# Nanobody design against UPF0215 protein APE_0476.1

The nanobody covers a mostly helical surface of UPF0215 protein APE_0476.1 from *Aeropyrum pernix*, where valines and leucines lie among small polar residues, arginines and an aspartate. All structures and binding effects described here are computed predictions rather than measurements.

Target sequence: MGCDDGRVEKLGPQAGFTAVACISWDNRLRLPLAGSLGLVRVDGVDATSVLAGLVLRLGAAGRPVLLDSLTIGGFNIVSPPGVERLTGSPVLAVYNYRPSLERLESGLRSSRLPLAGVRARVLSLVEEAAEASTPHGPVYLVAWGLEASEARRLVLETQVYGRKPEPVRIAHYTASEASEALRRV

Starting nanobody, the initial lead: QWQLVESGGGLVQAGGSLRLSCTASGFTFGDVEAGWYRQTAGNEREWVAFIFPFGVTKYADSVKGRFTISRDNAKNTVYLQMNSLKPEDTAVYYCATSIFFDDLEKGVADYWGQGTPVTVSS

Each step mutates the current lead, and only mutations predicted to improve it are carried forward.

## 1. Phe100→Gln

Phe100 in the binder's CDR3 sits among target Ile77, Ser79, Pro81, Arg121, Val122 and Leu125, with a backbone hydrogen bond to Ser79. What Phe100→Gln does is sharply reduce predicted binding. The mutant cannot be placed reliably on the target, probably because a polar amide suits this largely hydrophobic pocket poorly.

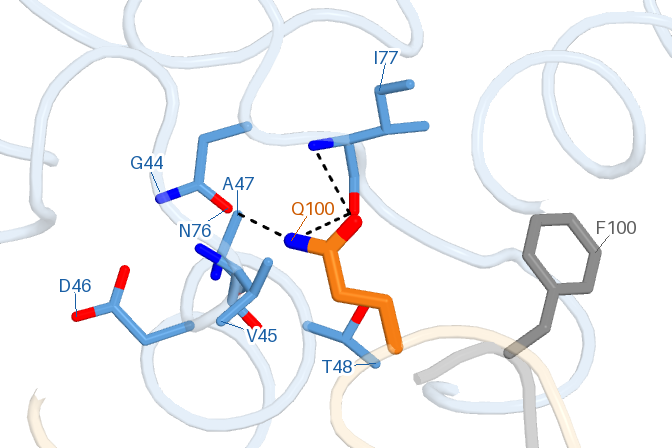
Phe100→Gln near target Val45, Thr48 and Ile77, with the old side chain gray, the new one orange and target residues blue. The close-ups each come from a single predicted structure, whose polar contacts are dashed; the description keeps to bonds found in a majority of the models.

## 2. Asp102→Val

Asp102 in CDR3 forms a salt bridge with target Arg121. If Asp102→Val were made, binding would be expected to stay about the same. Valine loses the bridge but touches target Arg85 and makes a backbone hydrogen bond to it, while binder Asp31 pairs with target Arg41. These gains may offset the loss.

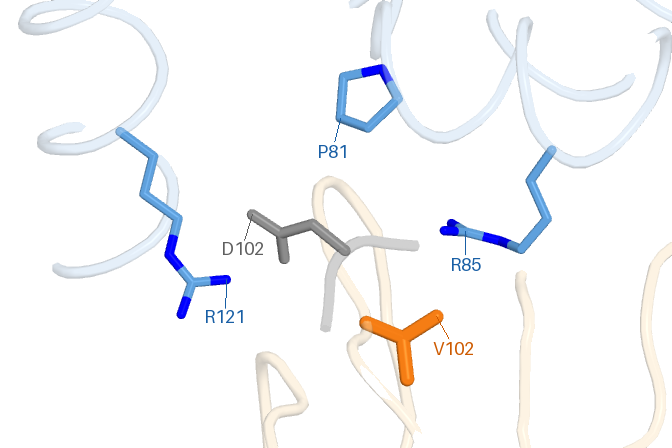
Asp102→Val with target Pro81, Arg85 and Arg121.

## 3. Pro53→Leu

Pro53 in CDR2 rests against target Ser49 and Leu86. Per the model, binding after Pro53→Leu moves steeply downward. No dependable bound arrangement emerges. Proline may hold the loop in shape, or leucine may be too large for the space.

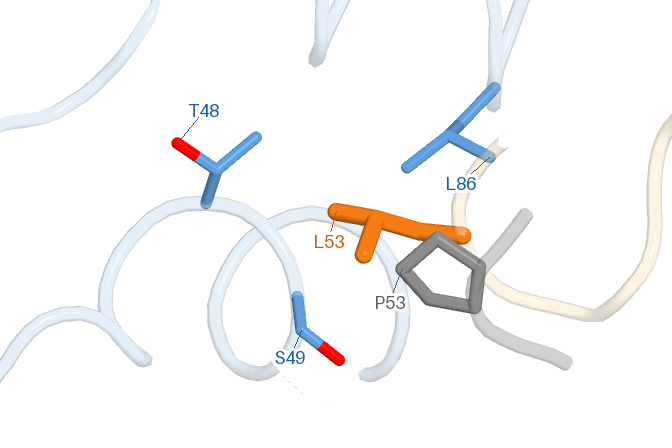
Pro53→Leu with target Thr48, Ser49 and Leu86.

## 4. Phe100→Pro

Binder Phe100 occupies the pocket between target Ile77 and Val122, its backbone bonded to Ser79. When Phe100→Pro is modeled, the complex is greatly destabilized, and its geometry becomes uncertain. Proline has a short reach, lacks a backbone NH and restricts the loop, any of which could spoil the fit.

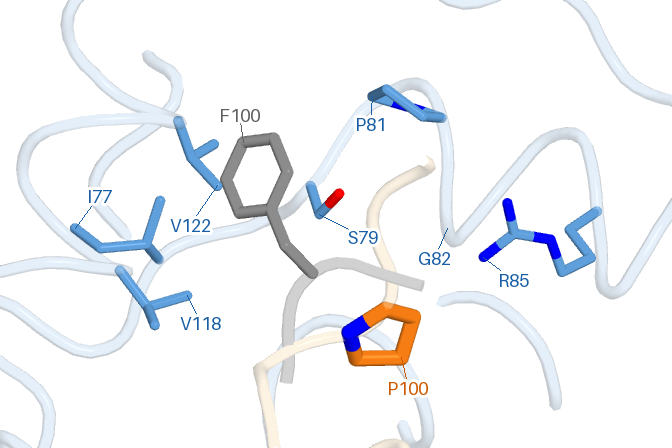
Phe100→Pro with target Ile77, Ser79, Pro81 and Val122.

## 5. Phe54→Leu

Phe54 in CDR2 lies across Ala52, Gly53 and Leu56 of a target helix. In terms of predicted binding, Phe54→Leu is neither a gain nor a loss. Leucine keeps only the Ala52 contact, but new packing elsewhere, including binder Val56 against target Leu86, may compensate.

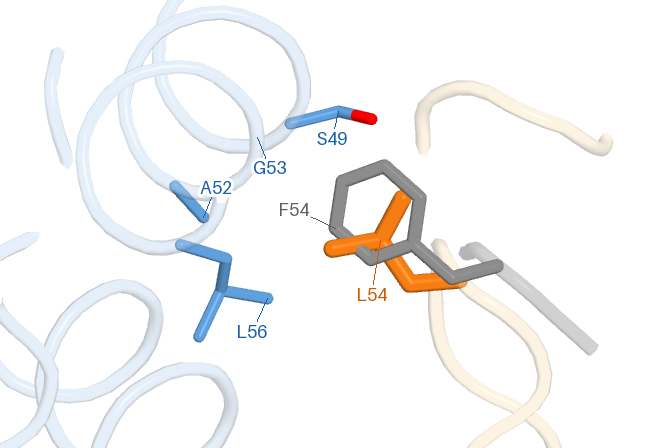
Phe54→Leu with target Ala52, Gly53 and Leu56.

## 6. Asp102→Trp

This mutation replaces the CDR3 aspartate paired with target Arg121. With Asp102→Trp, predicted binding comes out probably weaker than for the current lead. Tryptophan still touches Arg121 and gains a backbone hydrogen bond to target Arg85. Since valine gives up the same salt bridge without penalty, any cost here may come from accommodating the bulky ring.

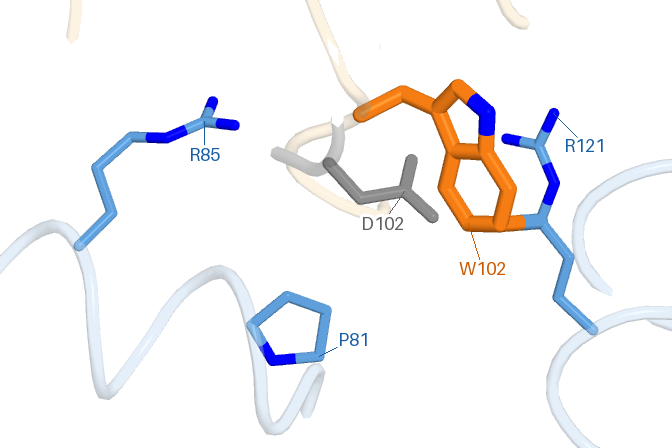
Asp102→Trp with target Pro81, Arg85 and Arg121.

## 7. Glu33→Ala

Glu33 in CDR1 has no persistent contact with the target. What Glu33→Ala does is greatly boost predicted binding, and the mutant becomes the current lead. Alanine makes no lasting contact either, although binder Phe101 shifts from target Thr48 to Leu86. The contacts do not explain so large a gain. One possibility is that removing a charged side chain lets the neighboring loops settle more favorably.

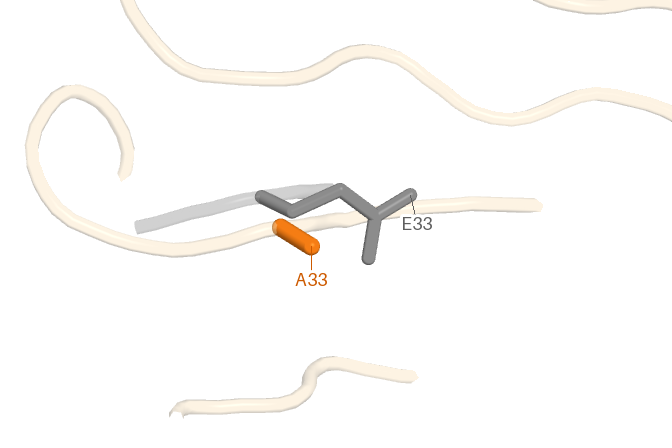
Glu33→Ala, with no target residue near enough to be drawn.

## 8. Phe29→Leu

Phe29, also in CDR1, does not consistently touch the target. If Phe29→Leu were made, predicted binding would be essentially untouched. Leucine likewise stays off the target, and the contacts gained and lost elsewhere appear to balance.

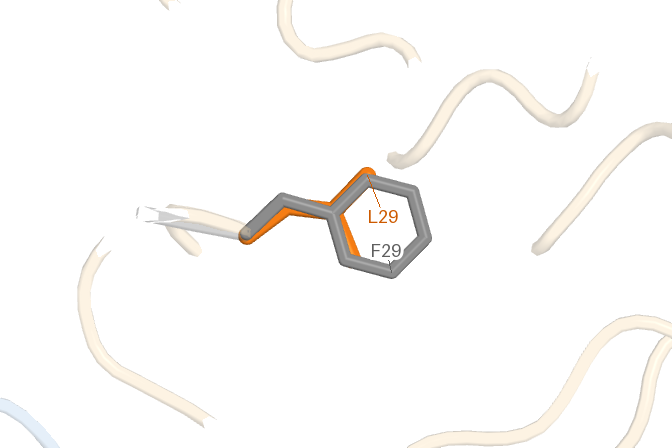
Phe29→Leu, with no target residue in drawing range.

## 9. Val32→Leu

In the current lead, Val32 of CDR1 leans on target Val45. Per the model, binding after Val32→Leu moves downward. Leucine still reaches Val45, but binder Ile99 loses its hold on target Val45 and Leu115. The longer side chain may crowd Ile99 off this hydrophobic patch.

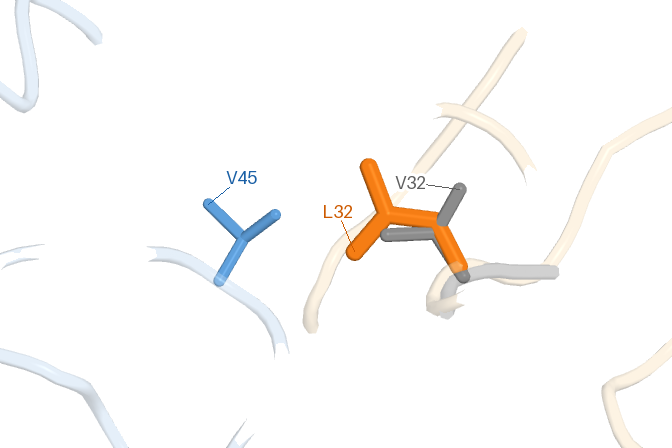
Val32→Leu beside target Val45.

## 10. Phe52→Asn

Phe52 in CDR2 lies against target Arg85. When Phe52→Asn is modeled, the stability of the complex is about unchanged. Asparagine touches target Leu86 instead. Binder Phe101 loses its backbone hydrogen bond to Arg85, while binder Asp31 gains one to target Ser49, so the exchange may be roughly even.

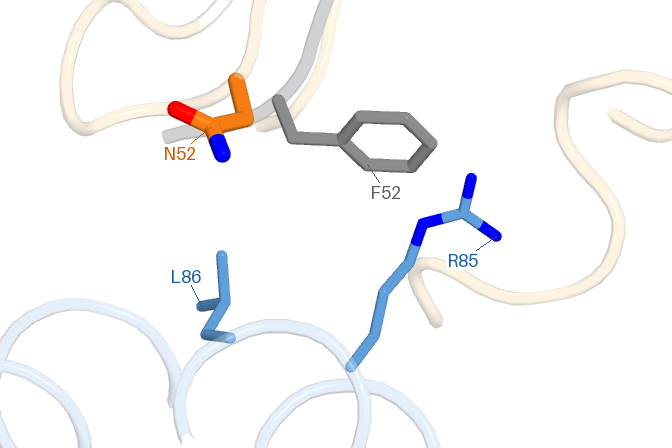
Phe52→Asn with target Arg85 and Leu86.

## 11. Asp110→Leu

Asp110 in CDR3 contacts target Val118. In terms of predicted binding, Asp110→Leu is a setback relative to the current lead. Leucine touches both Gly117 and Val118 of the target, yet binder Trp2 and Ile99 come away from target Leu115, and binder Phe100 loses its backbone hydrogen bond to Ser79. The extra local packing seems to come at the expense of the surrounding fit.

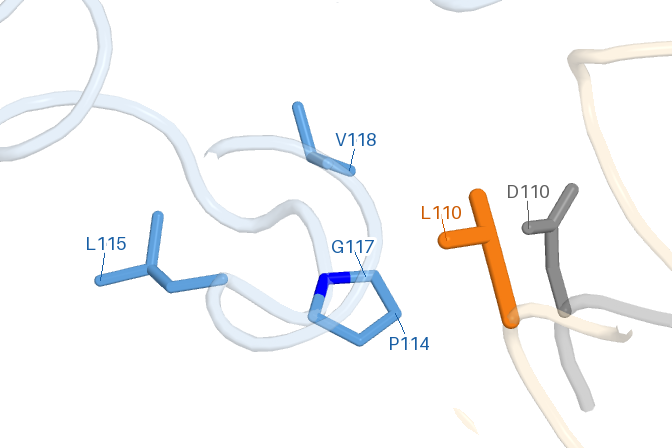
Asp110→Leu with target Leu115, Gly117 and Val118.

## 12. Phe100→Met

Binder Phe100 now contacts target Ile77, Ser79, Pro81, Val118, Arg121, Val122 and Leu125. With Phe100→Met, predicted binding comes out stronger, and the mutation joins Glu33→Ala in the current lead. Methionine keeps the backbone hydrogen bond and packs against Ser79, Val118, Arg121 and Val122, giving up the rest. Unlike glutamine it is nonpolar, and unlike proline it is long and flexible, so it may fit the pocket with less strain than the rigid phenyl ring.

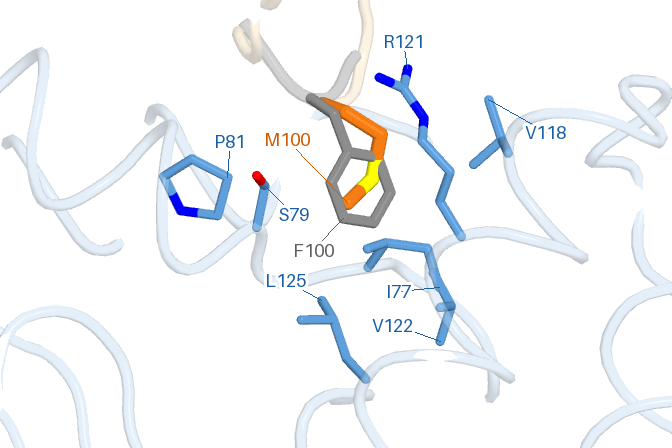
Phe100→Met with target Ser79, Val118, Arg121 and Val122.

## 13. Phe54→Ile

Binder Phe54 still covers target Ala52, Gly53 and Leu56. What Phe54→Ile does, basically, is leave predicted binding as it was. Isoleucine trades those contacts for one with target Leu86. Together with step 5, this suggests that an aliphatic side chain can stand in for the ring.

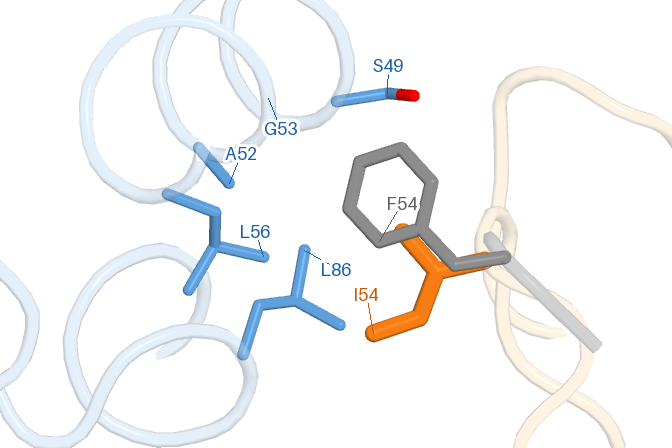
Phe54→Ile with target Ala52, Gly53, Leu56 and Leu86.

## 14. Phe52→Leu

The ring of binder Phe52 rests on target Arg85. If Phe52→Leu were made, binding would be expected to improve, so the current lead takes up this mutation. Leucine touches both Arg85 and Leu86 of the target. Binder Leu104 also comes against Arg85, and binder Lys58 no longer holds its positive charge near that arginine. Better packing and less repulsion may both contribute. Asparagine in step 10 also relieves the Lys58 approach but lacks the Arg85 contact, which may explain the difference.

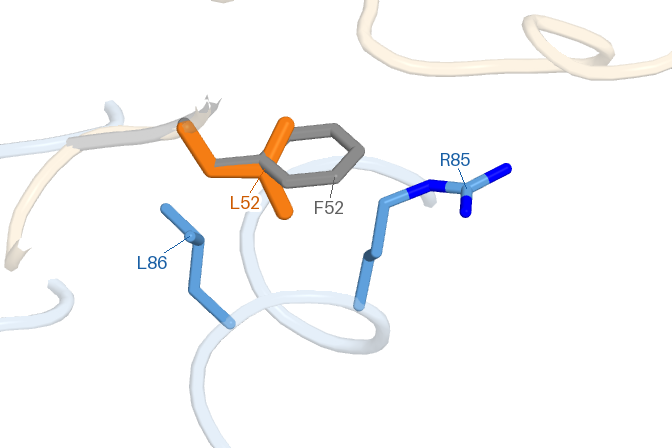
Phe52→Leu with target Arg85 and Leu86.

## 15. Glu105→Thr

Glu105 in CDR3 forms a salt bridge with target Arg85. Per the model, binding after Glu105→Thr moves downward, so glutamate stays. Short, uncharged threonine makes no stable target contact, and binder Trp2 and Ile99 both lose target Leu115. The missing charge pair is the likeliest cause.

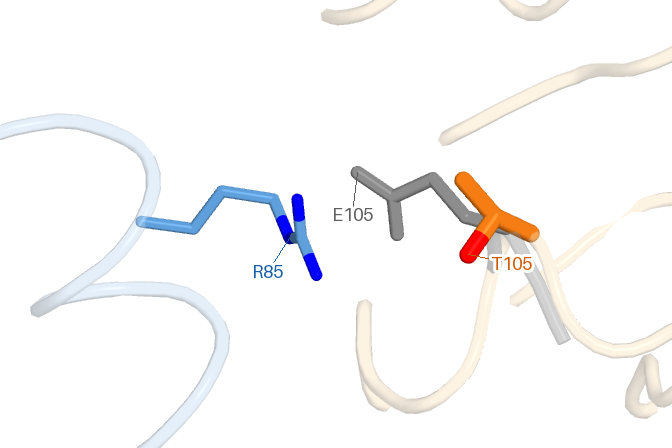
Glu105→Thr beside target Arg85.

## Final design

The best design carries Glu33→Ala/Phe52→Leu/Phe100→Met. It is predicted to bind far better than the starting nanobody, and its interface is modeled with confidence.

Final sequence: QWQLVESGGGLVQAGGSLRLSCTASGFTFGDVAAGWYRQTAGNEREWVAFILPFGVTKYADSVKGRFTISRDNAKNTVYLQMNSLKPEDTAVYYCATSIMFDDLEKGVADYWGQGTPVTVSS

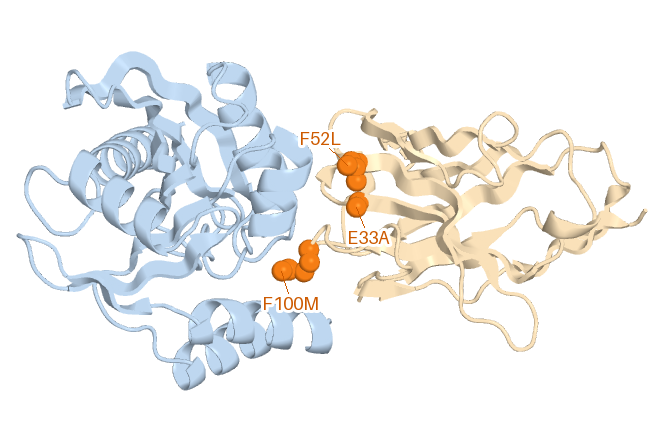
The final complex, with the target pale blue, the binder pale orange and the side chains that differ from the start as orange spheres.

## What this target wants from a binder

The predictions favor an interface centered on CDR3. Binder position 100 does best with a long, flexible, nonpolar side chain against target Val118, Arg121 and Val122, and a backbone hydrogen bond to Ser79. Around it, binder Ile99 and Trp2 cover target Val45 and Leu115, and binder Phe101 covers Thr48, Gly82 and Leu86, although no step tests these positions directly.

Around target Arg85, the predictions favor glutamate at binder position 105 for the charge and leucine at 52 for packing. They also prefer proline at 53, valine at 32, aspartate at 110 and, away from direct contact, a small neutral alanine at 33. Position 54 accepts phenylalanine, leucine or isoleucine, and 102 accepts aspartate or valine.

The changes predicted to cost most are glutamine or proline at 100 and leucine at 53. The models also argue against leucine at 32 or 110, threonine at 105 and, less certainly, tryptophan at 102.